Fitting a minibinder to the strand edge of an S24/S26 family peptidase

An exposed strand offers backbone hydrogen bonds, but water can make those too, so a binder must also complement the surrounding side chains. On this S24/S26 family peptidase from Aureispira, they are a mix of greasy, polar and charged groups. The structures and binding effects here are computed estimates that only experiments could confirm.

Target sequence: MNNLAFYIQGNSMAPTISNGDMVICRELEPFESIEENELYAIITTSGIVMVKRIQKVRRNGNSQIIQLKLADDNQPEKSAFKIPTCNIRTLLKVEEKLTATA

Starting binder, 82 residues: MSEEEPRIIFTFTDEQMERLVRAMLKDEDLEGLSEDEIVEKLAEKYGPELKVEVSGPGISDEEIQKELIILLRHLWRKAQAQ

The binder lays its first strand along the target's strand at Asn3 and Ala5, while its third helix covers the target's Tyr7, Met22, Ile24, Glu96 and Leu98. Every swap is in the binder and is made on the running best, initially this starting design.

With tyrosine in place of Phe10, the predicted bond with the target is about as strong as in the running best. This strand residue keeps its backbone hydrogen bond to the target's Ala5 and now packs against it too. The hydroxyl seems merely tolerated, and Phe10 stays.

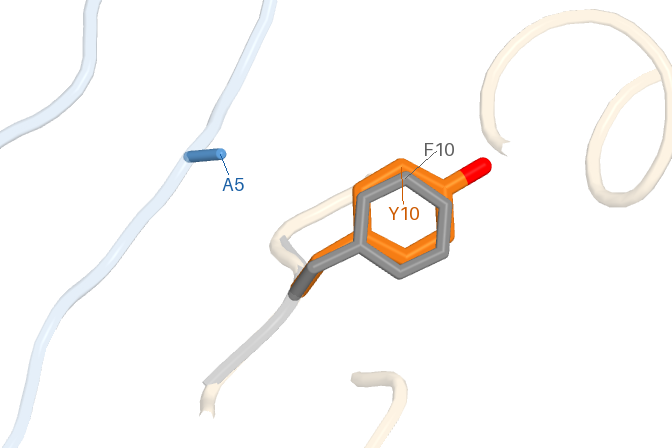
Tyrosine in place of Phe10 beside the target's Ala5, with the old side chain gray, the new one orange and target residues blue. Each close-up shows one of several predicted models, with close polar atoms joined by dashes; the text goes by what most predictions agree on, which may be fewer bonds.

The thing to know about glutamine in place of Phe10 is that it greatly weakens the predicted interaction. No reliable bound arrangement emerges. Glutamine could make the same backbone bond to the target's Ala5, so the ring probably matters, perhaps by supporting the binder's strand.

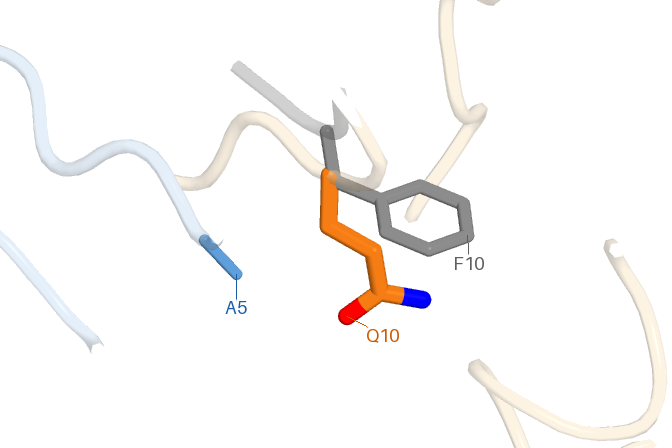
Glutamine in place of Phe10, with the target's Ala5.

After glutamine goes in place of Glu67, the binder shows a predicted gain in affinity. Both side chains lie against the target's Tyr7 from the third helix. The contact is unchanged, but a neutral amide may be cheaper than a carboxylate to shield from water. Gln67 joins the running best.

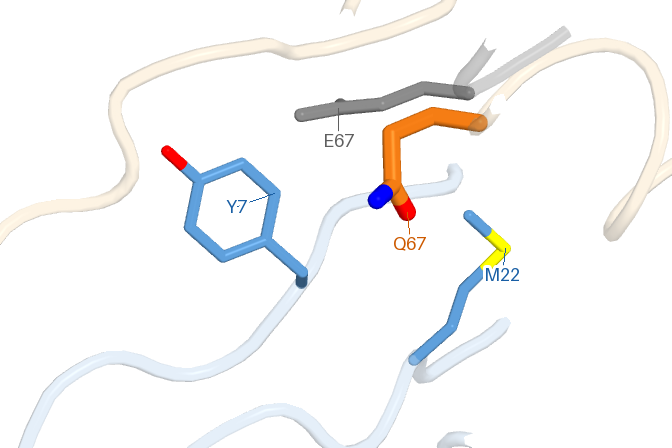
Glutamine in place of Glu67, with the target's Tyr7 and Met22.

Following two strand swaps, phenylalanine in place of Arg7 and leucine in place of Phe10, the binder is expected to bind more weakly. Position 7 trades the target's Gln9 for Val49, while Leu10 keeps the backbone bond to Ala5. The binder's Ile8 gains a backbone bond to the target's Tyr7, but its Glu4 loses the target's Gln9 and Ser12. Either swap could be responsible, and neither is kept.

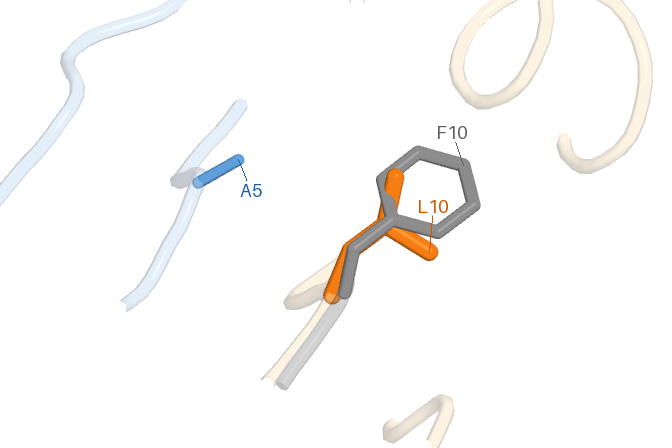
Leucine in place of Phe10, with the target's Ala5.

If threonine is introduced in place of Lys78, the computed verdict for binding is impairment. Lysine reaches from the third helix to form a salt bridge with the target's Glu96. Short, uncharged threonine only grazes that residue, which likely explains the loss.

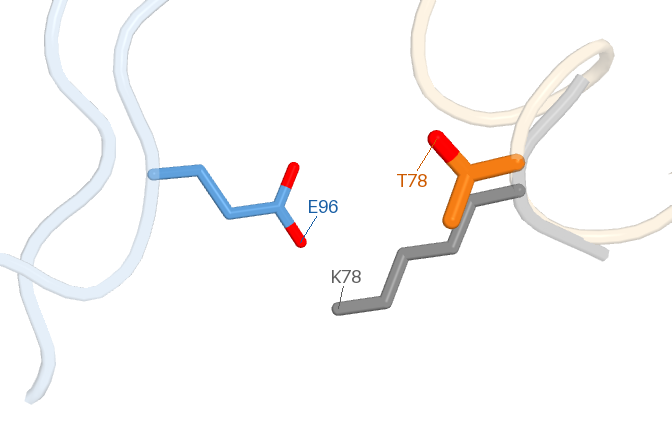
Threonine in place of Lys78, with the target's Glu96.

In the variant with asparagine in place of His74, the modelled bond is weaker than in the running best. This helix position still touches the target's Leu98 but loses its hydrogen bond to Glu96, presumably for lack of reach. A new hydrogen bond from the binder's Arg77 to the target's Thr101 does not compensate.

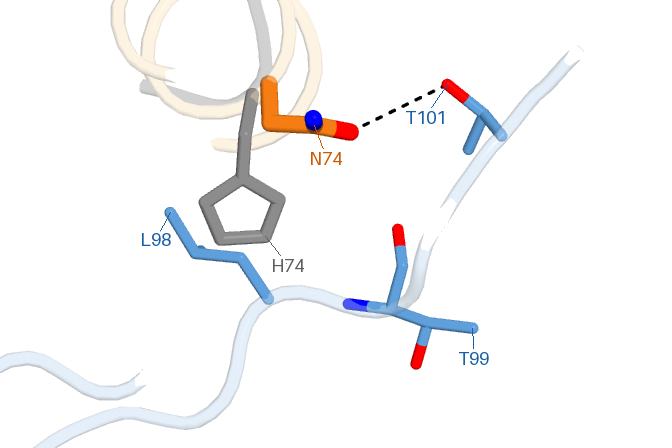
Asparagine in place of His74, with the old binder laid onto the new pose and the target's Leu98, Thr99 and Thr101 drawn.

The thing about alanine in place of Arg7 is that it weakens the computed interaction. Arginine's long side chain rests against the target's Gln9, and a methyl group hardly gets there. Length seems useful at this end of the strand.

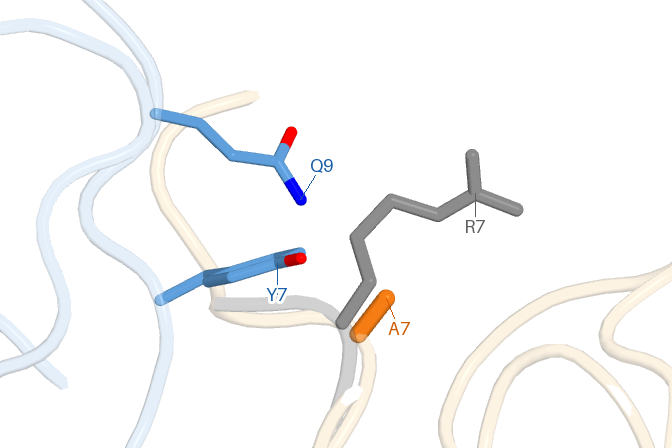
Alanine in place of Arg7, with the target's Tyr7 and Gln9.

After glutamine goes in place of Thr11, predicted affinity is about level with the running best. This strand position gives up the target's Asn2 but keeps Leu4, suggesting that the Asn2 contact is dispensable. Thr11 stays.

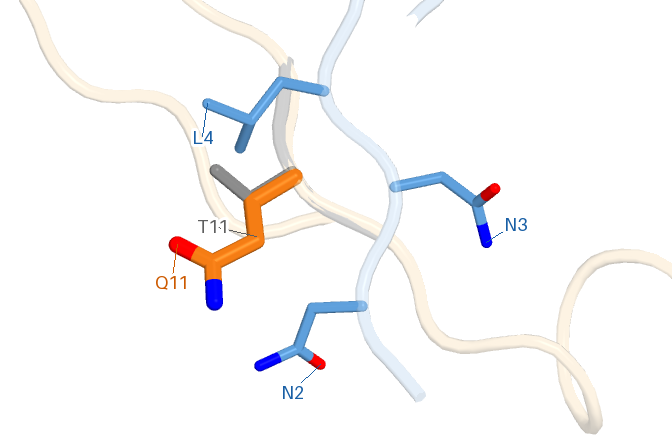
Glutamine in place of Thr11, with the target's Asn2, Asn3 and Leu4.

Following phenylalanine in place of Ile8 and leucine in place of Phe12, the binder is predicted to bind more weakly. Where isoleucine only brushed the target, Phe8 packs against its Tyr7 and pairs with that backbone. Leu12 stays paired with the target's Asn3 but no longer packs on it, and the binder's Asp14 loses its salt bridge to the target's Arg26. Those losses may outweigh the gains, though the two strand swaps cannot be separated.

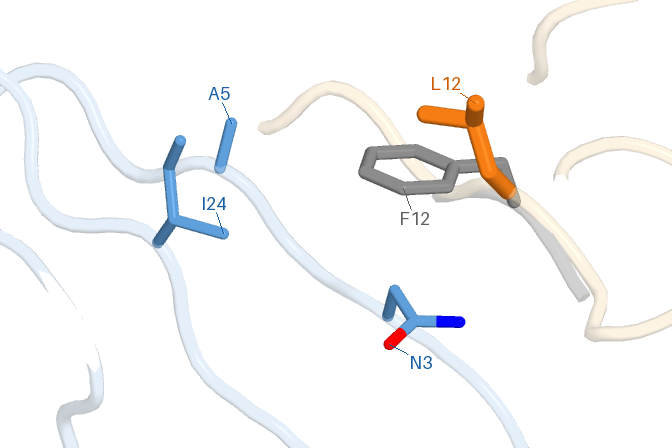
Leucine in place of Phe12, with the target's Asn3, Ala5 and Ile24.

If alanine is put in place of Glu3, the prediction is essentially no change. This residue in the binder's opening loop goes from skimming the target's Gln9 to having no lasting contact, so there is probably little to lose. Glu3 is retained.

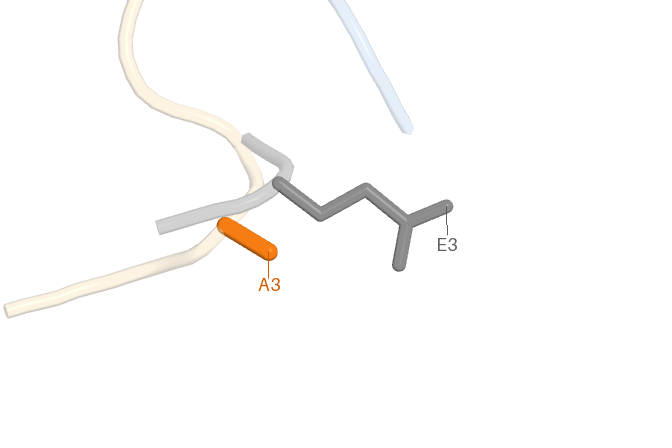
Alanine in place of Glu3, with no target residue close enough to draw.

In the variant with arginine in place of Glu5, the predicted bond is weaker than in the running best. Both loop residues make only glancing contact near the target's Gln9 and Val49, and arginine loses a faint touch on Ile48. The charge reverses, but the contacts offer no clear explanation.

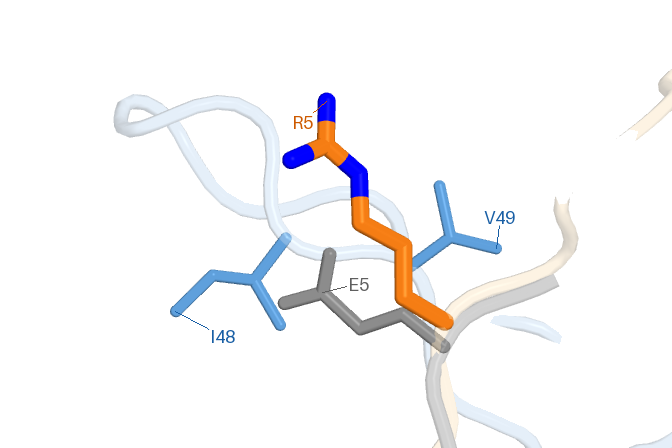
Arginine in place of Glu5, with the target's Ile48 and Val49.

What to know about glutamine in place of Leu71 is that it sharply weakens the modelled interaction. Leucine projects from the third helix onto the target's Ala5, Met22 and Ile24, whereas the variant has no dependable placement. An amide on that greasy patch would likely shed water without finding hydrogen-bond partners.

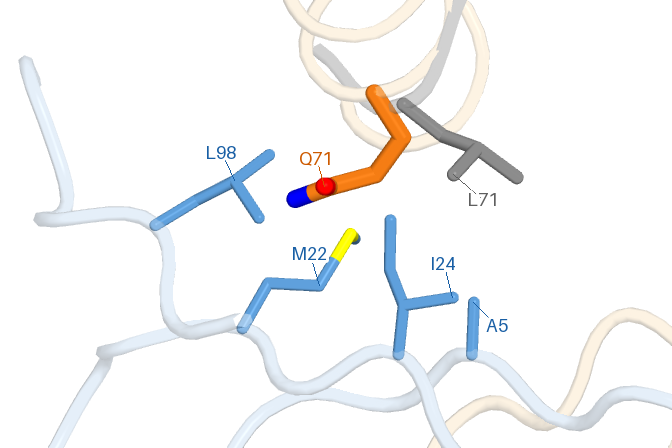
Glutamine in place of Leu71, laid onto the earlier design's pose, with the target's Ala5, Met22, Ile24 and Leu98.

After tyrosine goes in place of His74, the binder shows a large predicted gain in affinity. Histidine's hydrogen bond to the target's Glu96 disappears, but the bigger ring packs across Ile24, Glu96 and Leu98. Nearby, the binder's Leu71 cedes the target's Ile24, and its Ile70 picks up the target's Tyr7 and Met22. Asparagine also lacked that hydrogen bond and fared worse, so broad coverage appears to more than repay its loss. Tyr74 is carried forward.

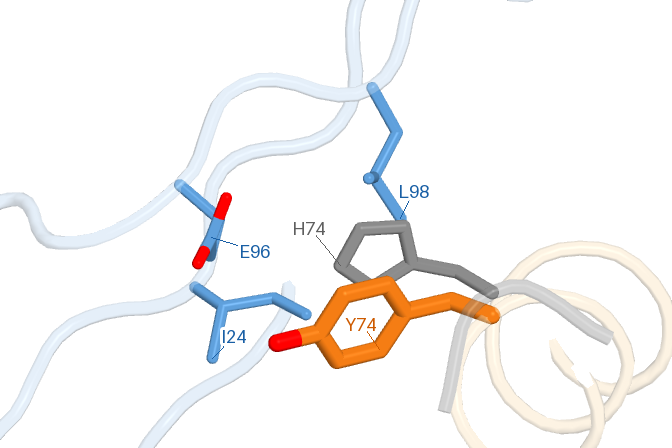
Tyrosine in place of His74, with the target's Ile24, Glu96 and Leu98.

Following lysine in place of Phe12, the binder is expected to bind far more weakly. The hydrogen bonds to the target's Asn3 survive, but the packing against it goes, and the binder's Ile9 comes off the target's Leu4. A flexible, charged chain seems a poor substitute for a ring here, despite new contacts from the binder's Pro6 and Arg7.

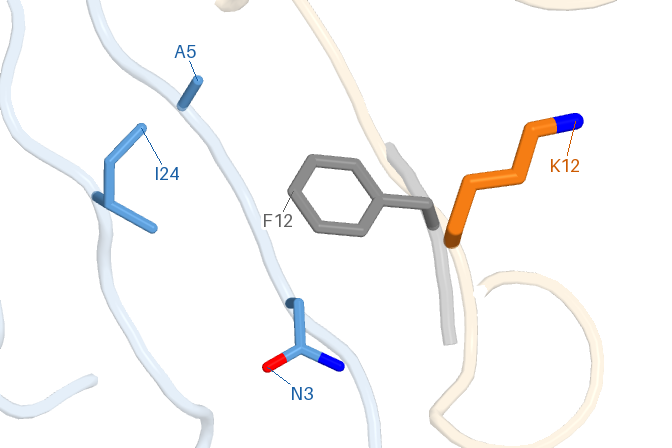
Lysine in place of Phe12, with the target's Asn3, Ala5 and Ile24.

If lysine in place of Glu4 and leucine in place of Gln67 are introduced together, the predicted verdict is impairment. In the loop, Lys4 keeps the target's Gln9 but loses Gly10 and the hydrogen bond to Ser12. On the helix, Leu67 adds the target's Met22 to its Tyr7 contact, while the binder's Leu71 loses the target's Ala5. Neither swap can be blamed alone, and both are dropped.

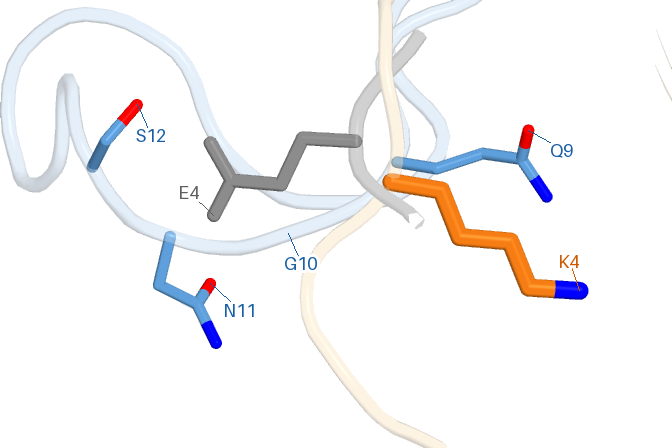
Lysine in place of Glu4, with the target's Gln9, Gly10, Asn11 and Ser12.

In the variant with valine in place of Pro6 and tyrosine in place of Phe12, the predicted bond is stronger than in the running best. Val6 covers the target's Phe6 and Val49 as proline did, and Tyr12 keeps the backbone pairing and packing with Asn3. The binder's Glu5 takes over from Glu4 at the target's Gln9 and Gly10, bonding to the Gln9 backbone. Removing proline may let the loop extend the strand pairing, but the credit belongs to the pair, and both are kept.

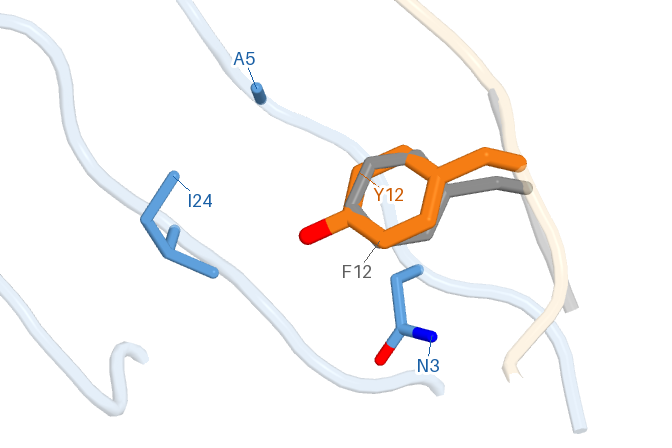
Tyrosine in place of Phe12, with the target's Asn3, Ala5 and Ile24.

That variant is the best overall, combining Val6, Tyr12, Gln67 and Tyr74. It is predicted to bind far better than the start, through a confidently modelled interface.

Final binder: MSEEEVRIIFTYTDEQMERLVRAMLKDEDLEGLSEDEIVEKLAEKYGPELKVEVSGPGISDEEIQKQLIILLRYLWRKAQAQ

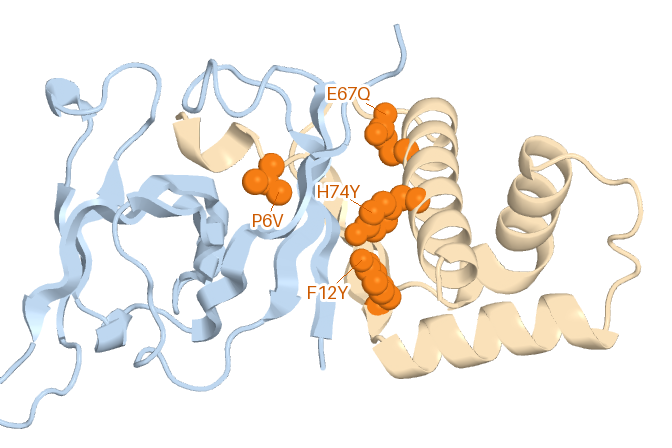
The final complex, with the target pale blue, the binder pale orange and side chains that differ from the start as orange spheres.

For this target, the predictions favor a binder strand paired with the target's Asn3, Ala5 and Tyr7, extending to Gln9. That strand does best with aromatic rings at binder positions 10 and 12 and a long side chain such as arginine at 7. Valine at 6 fits alongside tyrosine at 12, and glutamate at 5 ends up hydrogen-bonded to the target's loop around Ser12. Binder positions 3 and 11 appear more forgiving.

On the helix, the predictions favor glutamine over glutamate at 67 against the target's Tyr7, hydrophobic leucine at 71 on Ala5 and Met22, and tyrosine at 74 across Ile24, Glu96 and Leu98. Lysine is preferred to threonine at 78, although in the final model it sits near the target's like-charged Arg26 and no longer bridges to Glu96. The choices to avoid are shortened side chains at 7, 74 or 78, arginine at 5 and, above all, glutamine at 10 or 71 and lysine at 12.